# A nanobody against the DUF559 domain-containing protein from Phascolarctobacterium

Target, the DUF559 domain-containing protein: MFNNLSDRATKNFAKKLRRAMTKQEKHLWYDFLQKHRCKWYKQKPIGKYIADFYCGHVKLIVELDGSQHYEDKHAKYDERRTAYFNDLGITVIRFPNNAIDKNFNSVCDEIEKVVSALELIMKT

Starting nanobody (both chains numbered sequentially): QLQLVESGGGLVQAGGSMRLSCAASGSIAGYLMGWHRQAPGKQRELVAAIYRGGTGYDDSVKGRFTISRDNTKNTVYLQMNSLKVEDTAVYYCARWSKSGYARVYWGQGTQVTVSS

The predicted pose of the binder on its target:
């Protein structure tokens, strides 16, 4: 019976599960989120998942996806993932990668609208 | 697709009260919901938001407006008291997505006109 794994080995395994950022993720990070008035984290571990981008100020996750038209199994995975975060009090919004490519300013505006709405709630 | 239908707008004298309703064609439980308004020649602005057990208000309406919801009726309300002429606008209900790709679902709006 074995239950004793080293903390270093566990951290190294988690680091192996992280992936390199896509071109669209780099675009959103360096051109908007990193410069945003709220603090954002990239590839933030939260429970059993790794969030693409996380804002702790308003408990908001932003995620990018490689498909604008998803199959049923991607939809169910996204629903379970979103429900997990929602149970932790975290809001999740998603954008397809082609929205970054074709409508970047609209993506940034949408993120700002959600942040502003959540901030409004926190003030009161 | 989700539909949001606002109602309850109309003409009211300054100092009066009015309640707007936003009926959703699907569930609103657990969703971030809000009311925006757009006055003639101005940008649409967020005036109230509700998420889980929390509510928030723009400073221009705080203390006069109350957002609430009834999840069993899939309806969000905006109670507007002590109305001012500057509250004249088209009021829009919004629901932010909870799963799938991000989008804001908007209603078609309801006109509120406050006369002096």

All structures and binding outcomes here are predictions from computer models, not measurements.

## The CDR3 and CDR2 loops

The first trial makes the change W96K in the binder's CDR3, where tryptophan rests against V114 and A117 of a target helix. Given W96K, the variant is expected to bind less well than the reference, meaning the best design so far, which for now is the starting one. The model cannot place the variant on the target with confidence, so there are no new contacts to read. A flexible, charged lysine is probably a poor substitute for an aromatic ring on this nonpolar patch.

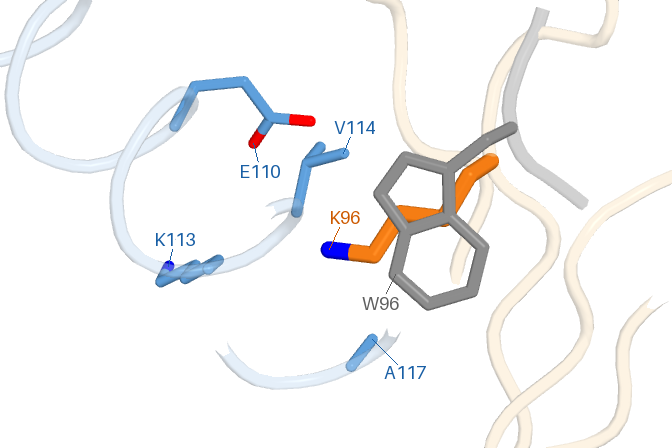
W96K near target E110, K113, V114 and A117, with the old side chain in gray, the new one in orange and target residues in blue. In every panel, a dashed line is a polar contact in that particular model; the text goes by what most predictions agree on, which may be fewer bonds.

Trial 2 tests R103Y, at a CDR3 arginine that only grazes target E110. The result for predicted binding is a loss relative to the reference. No reliable bound structure emerges. Arginine may offer some attraction to the acidic glutamate, but so slight a contact does not settle the cause.

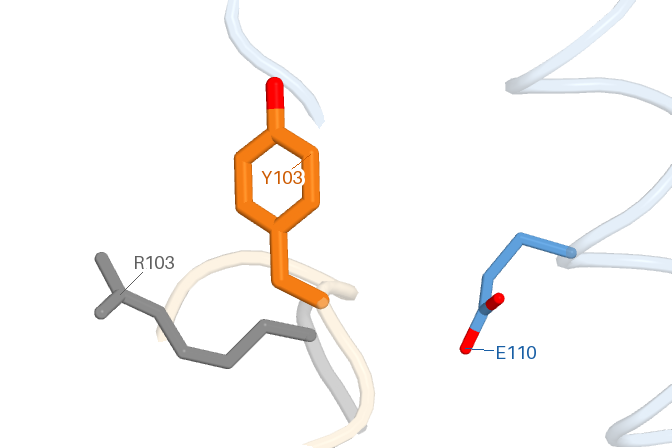
The binder's R103Y change beside target E110.

Trial 3 moves to CDR2 with R52L, replacing an arginine that hydrogen-bonds to the backbone of target N86. Carrying R52L, the nanobody is predicted to be a weaker binder than the reference. Its placement is uncertain. Leucine's side chain cannot make that hydrogen bond, which may matter in this design, though one substitution cannot show that arginine itself is needed.

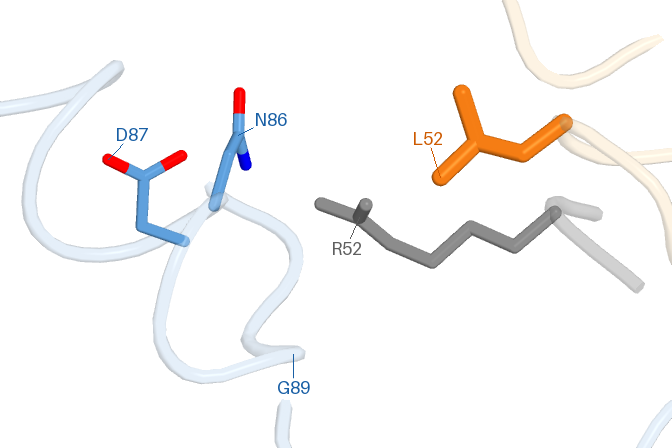
R52L with target N86, D87 and G89.

Trial 4 makes Y101D in CDR3. The tyrosine lies against target D65, S67, Q68, R94, F95 and P96, and hydrogen-bonds to the backbone of S67 and Q68. Computed affinity after Y101D stands far below that of the reference. The model finds no convincing way to dock the variant. Aspartate is probably too short to cover the same surface, and it would bring a negative charge near target D65.

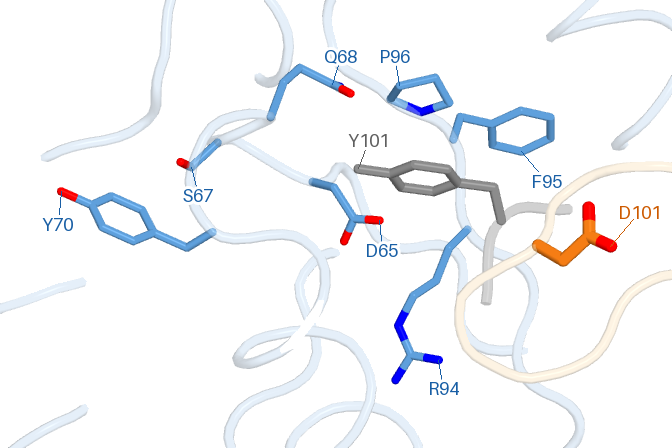
Y101D among target D65, S67, Q68, Y70, R94, F95 and P96.

Trial 5 replaces the same broadly engaged tyrosine through Y101P. Placed in the reference, this change shifts predicted binding unfavorably. The bound arrangement is again unclear. Proline and aspartate differ greatly, yet both lack a large aromatic ring, which suggests that the ring's spread across the target is what they fail to replace.

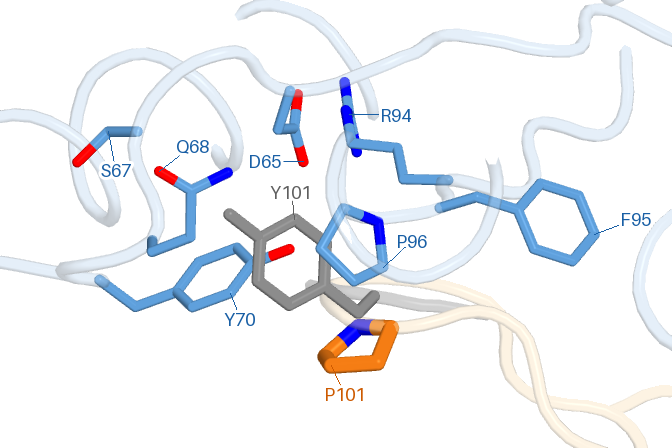
Y101P with target D65, S67, Q68, Y70 and R94 through P96.

Trial 6 introduces T55W in CDR2, where the threonine's backbone hydrogen-bonds to T124, the last residue of the target chain. With T55W, the variant is expected to fall far short of the reference in binding. Its contacts cannot be assigned reliably. A backbone bond needs the two chains to approach closely, and the bulk of tryptophan may prevent that.

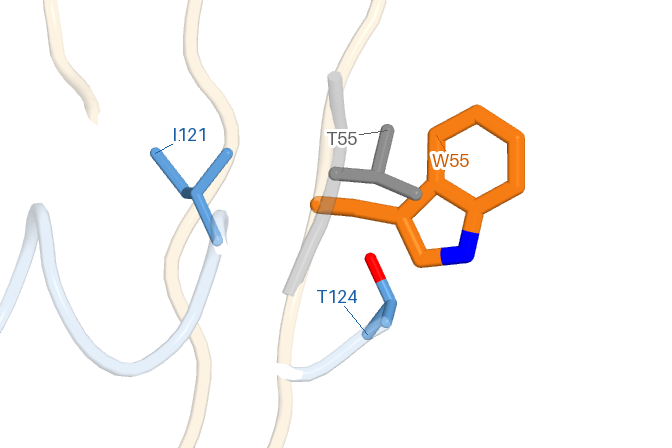
T55W beside target I121 and T124.

Trial 7 changes the next CDR2 residue with G56A. This glycine lightly brushes target L120, I121 and T124. The outcome for modelled binding is a large loss relative to the reference. There is no trustworthy complex to inspect. Alanine adds only a methyl group, so either space is probably tight here or the loop relies on backbone angles that glycine adopts most easily.

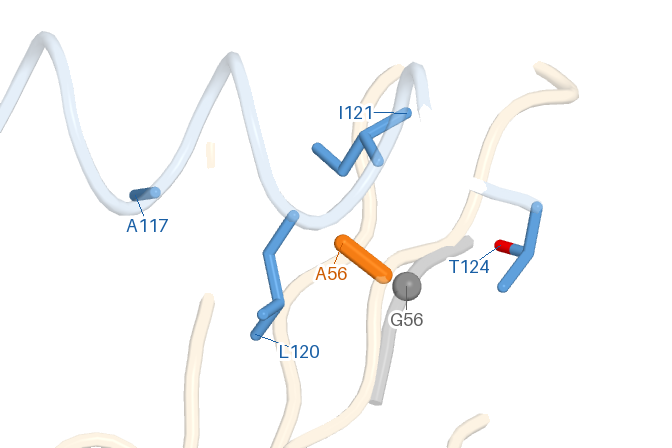
The G56A variant laid onto the earlier design's pose, with target A117, L120, I121 and T124.

## CDR3 between the target's strand and helix

Trial 8 makes G100T, at a CDR3 glycine in faint contact with R94 on a target strand. Carrying G100T, the nanobody is predicted to bind much more weakly than the reference. The model does not settle on a binding position. Threonine branches close to the backbone and may crowd the strand or reshape the loop; a residue with little contact is not necessarily free to vary.

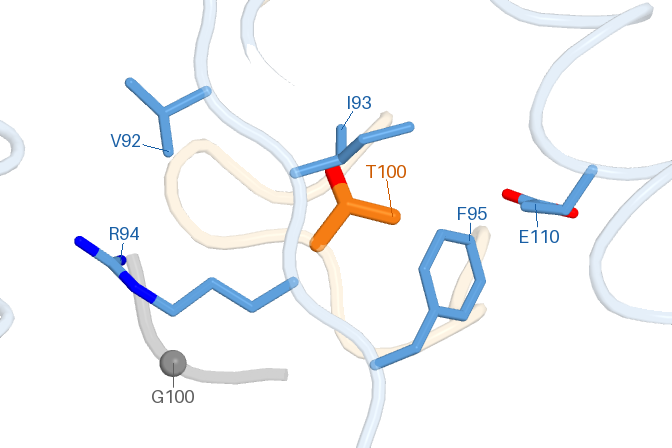
The G100T variant laid onto the earlier design's pose, with target V92 through F95 and E110.

Trial 9 tests A102L. This CDR3 alanine nestles against target I93, R94 and F95, and shares a backbone-to-backbone hydrogen bond with R94. Predicted affinity after A102L lies far below that of the reference. No dependable pose results. A plausible reading is that leucine reaches too far from the backbone to fit, pushing the loop off the strand.

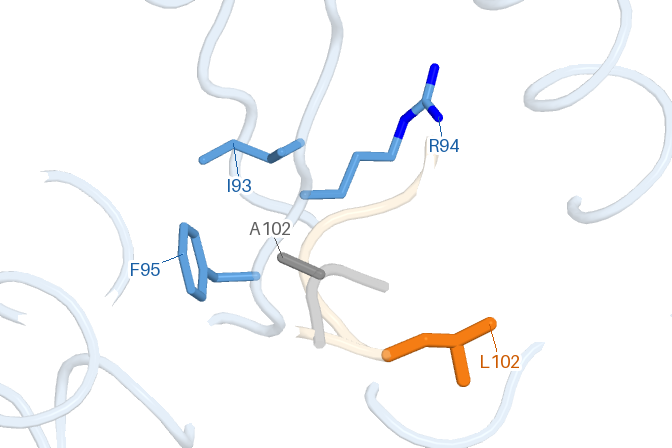
The A102L variant laid onto the earlier design's pose, with target I93, R94 and F95.

Trial 10 returns to the binder tryptophan that covers target V114 and A117, this time with W96P. In the reference, this change shifts computed binding sharply for the worse. The new contacts are unresolved. Proline removes the aromatic surface and also restricts the backbone near the base of CDR3, and either effect could contribute.

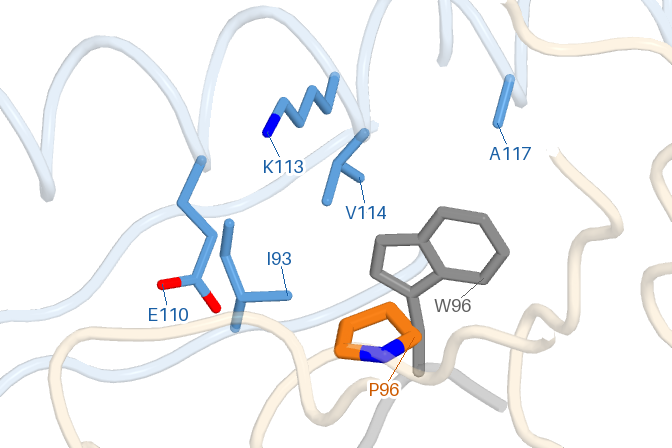
W96P with target I93, E110, K113, V114 and A117.

Trial 11 makes A102N, at the binder alanine lying along target I93, R94 and F95. Given A102N, the variant is expected to bind far less well than the reference. It cannot be positioned with any certainty. Polar asparagine fares as badly as nonpolar leucine, which points to side-chain size or shape as the likelier problem.

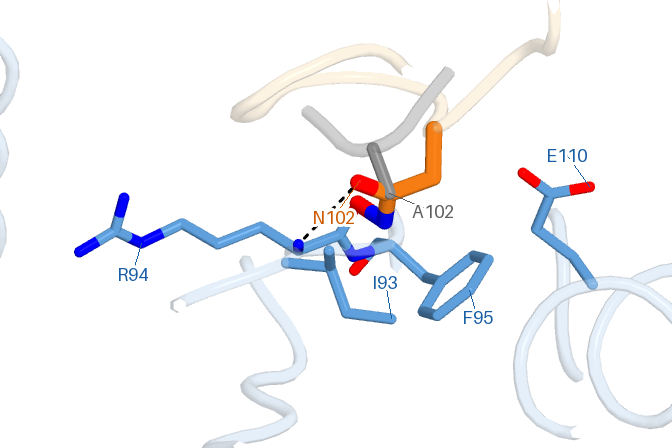
A102N with target I93, R94, F95 and E110.

Trial 12 tries W96Y, again at the CDR3 tryptophan resting on target V114 and A117. The result for predicted binding is a large gain, and this variant becomes the reference. Tyrosine keeps both contacts and adds one with target K113. Elsewhere, binder R52 loses its hydrogen bond to target N86, and binder Y101 no longer lies against target Q68. Taken with the lysine and proline results, this suggests that the helix favors an aromatic ring here, and that the smaller tyrosine fits better than tryptophan.

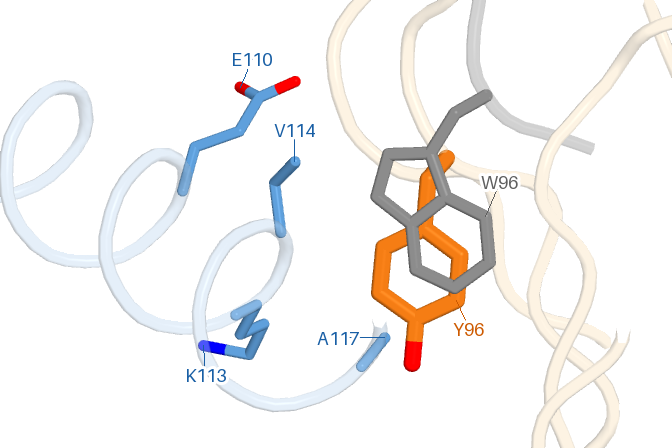
W96Y beside target E110, K113, V114 and A117.

Trial 13 adds V104T to the design carrying W96Y. This CDR3 valine leans on E110 of the target helix and hydrogen-bonds to it through the binder's backbone. Carrying V104T, the nanobody is predicted to be a stronger binder, and the change is kept. Threonine retains the backbone bond and makes a side-chain hydrogen bond to target E110 in place of the packing contact. It has nearly the shape of valine, with a hydroxyl replacing a methyl, so the gain probably comes from giving the glutamate a polar partner.

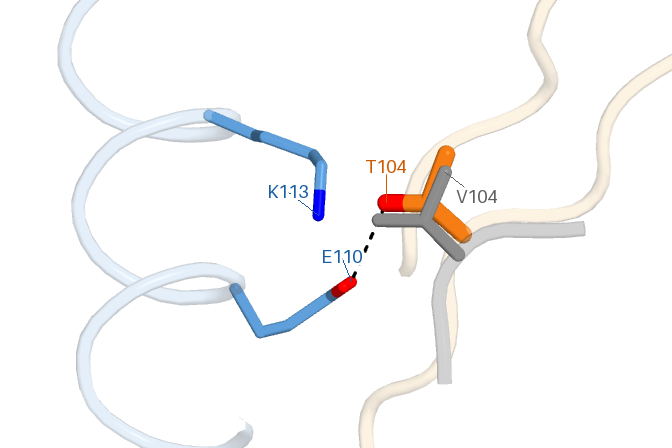
V104T beside target E110 and K113.

## Contacts across the three CDRs

Trial 14 makes G54V in CDR2, where glycine only just reaches target I121. Modelled affinity after G54V stands below that of the reference, so glycine stays. The valine does sit against target I121, and binder Y51 gains contact with that residue too. These added contacts do not explain the loss, though strain in a loop suited to glycine is one possibility.

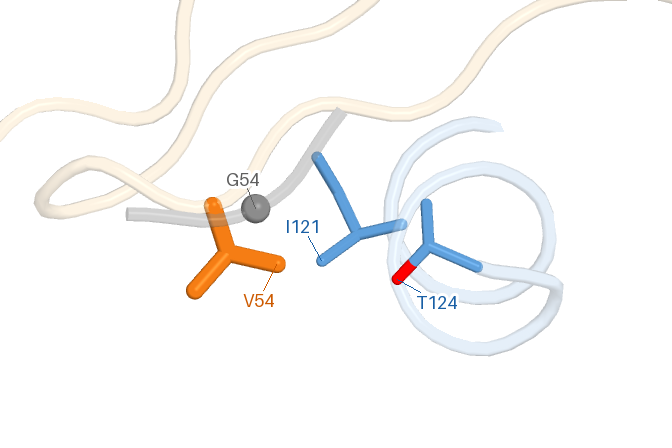
G54V near target I121 and T124.

Trial 15 tests A102P in CDR3. In the current reference, the alanine touches target F95 and E110. Placed in this design, A102P shifts predicted binding favorably and is carried forward. Proline keeps those contacts and also meets target A99, S106 and V107. Binder K98 gains a backbone-to-backbone hydrogen bond with target R94, while binder Y96 loses contact with target V114. Proline's compact ring may fill the space and steady the loop without projecting as leucine and asparagine do, although those two were tested in the starting design.

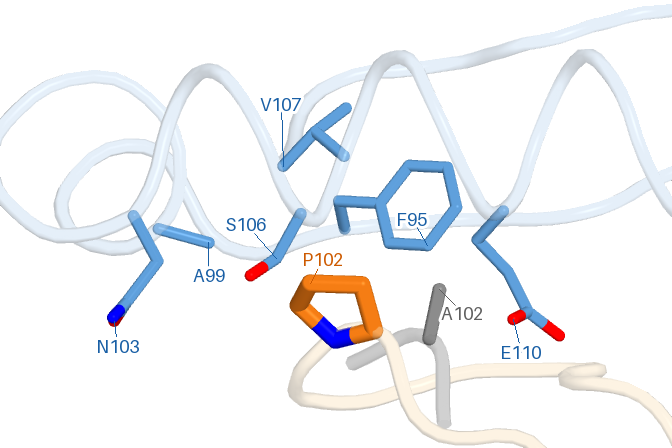
A102P, with the old binder laid onto the new pose, among target F95, A99, N103, S106, V107 and E110.

Trial 16 makes R52Y, at the CDR2 arginine that now simply rests against target N86. Given R52Y, the variant is expected to roughly equal the reference in binding, and the change is not kept. Tyrosine makes no consistent contact with the target, so the arginine's contact appears to contribute little in this design.

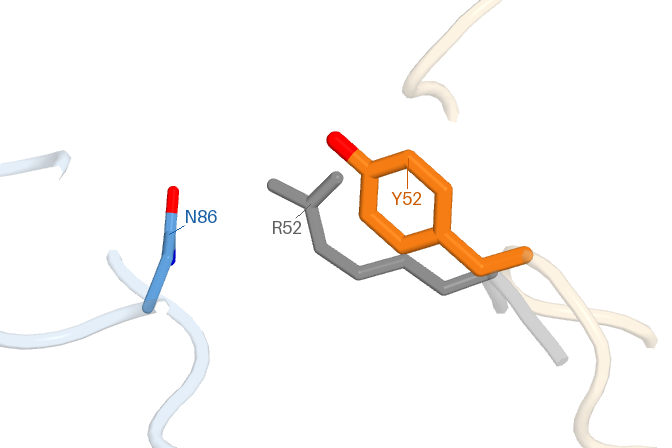
R52Y beside target N86.

Trial 17 introduces S99Q, at a CDR3 serine that skims target R94. The outcome for computed binding is approximate parity with the reference, which stays as it is. Glutamine likewise only skims that arginine, while binder S97 gains contact with target F95. The side chain at binder position 99 probably has little part in the interface.

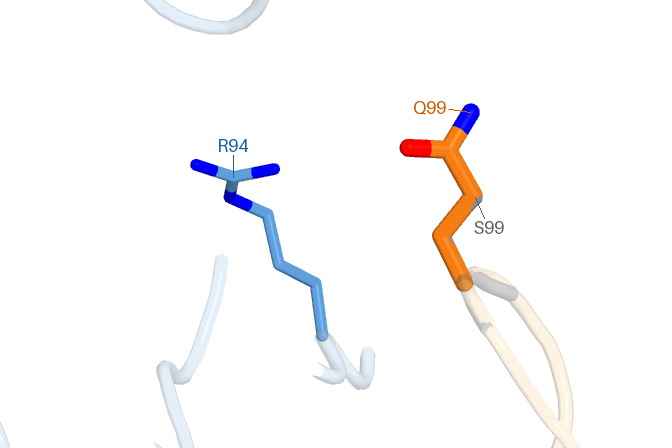
S99Q beside target R94.

Trial 18 turns to CDR1 with L32F, where leucine lies against target V114, A117 and L118. Carrying L32F, the nanobody is predicted to bind about as well as the reference, and leucine is retained. Phenylalanine keeps those contacts and reaches target T91. Binder Y96 trades target A117 for V114, binder P102 loses target E110, and binder T104 gains target K113 but loses its backbone bond to E110. The larger ring seems to redistribute contacts with no net benefit.

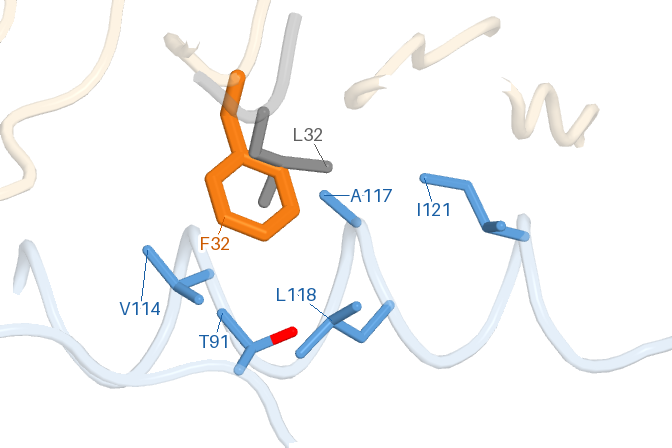
L32F among target T91, V114, A117, L118 and I121.

Trial 19 makes R52D, reversing the charge of the CDR2 residue that touches target N86. Predicted affinity after R52D stands about level with that of the reference, which is unchanged. Aspartate finds no lasting partner on the target. With both tyrosine and aspartate tolerated, the earlier loss with leucine may reflect the starting design, where the arginine still made its hydrogen bond.

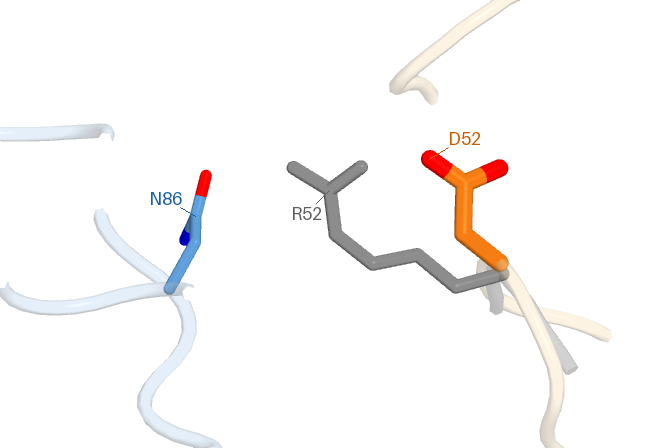
R52D beside target N86.

## The interface as a whole

The best design carries W96Y, V104T and A102P, all in CDR3. It is predicted to bind far better than the starting nanobody, and its interface is modelled with confidence.

Final sequence: QLQLVESGGGLVQAGGSMRLSCAASGSIAGYLMGWHRQAPGKQRELVAAIYRGGTGYDDSVKGRFTISRDNTKNTVYLQMNSLKVEDTAVYYCARYSKSGYPRTYWGQGTQVTVSS

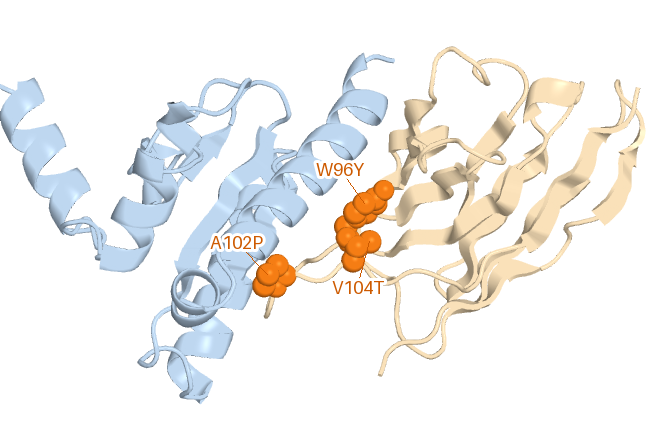
The whole final complex, with the target in pale blue, the binder in pale orange and the side chains that differ from the start as orange spheres.

The predictions favor a binder that covers the target helix from E110 to I121 with mostly nonpolar side chains. Tyrosine is the best residue tried at binder position 96, where it meets target K113 and A117. Binder L32, L46 and A49 extend that cover, with leucine and phenylalanine about equally suitable at 32. Target E110 favors polar partners, supplied by binder T104 and S97. At the helix's end, target K123 forms a salt bridge with binder D59 but lies near the like-charged binder K62; neither framework position was varied.

Along the target strand, the predictions favor a closely fitting CDR3. The backbones of binder K98 and G100 hydrogen-bond to target R94, and a compact proline at 102 sits between target F95 and the nearby helical residues. Tyrosine is preferred at binder position 101, where it ends up against target P96 and N103.

Binder positions 52 and 99 appear tolerant in the final design. The predictions argue against removing the aromatic rings at 96 and 101, enlarging the glycines at 54, 56 and 100, or placing tryptophan at 55, leucine or asparagine at 102, or tyrosine at 103.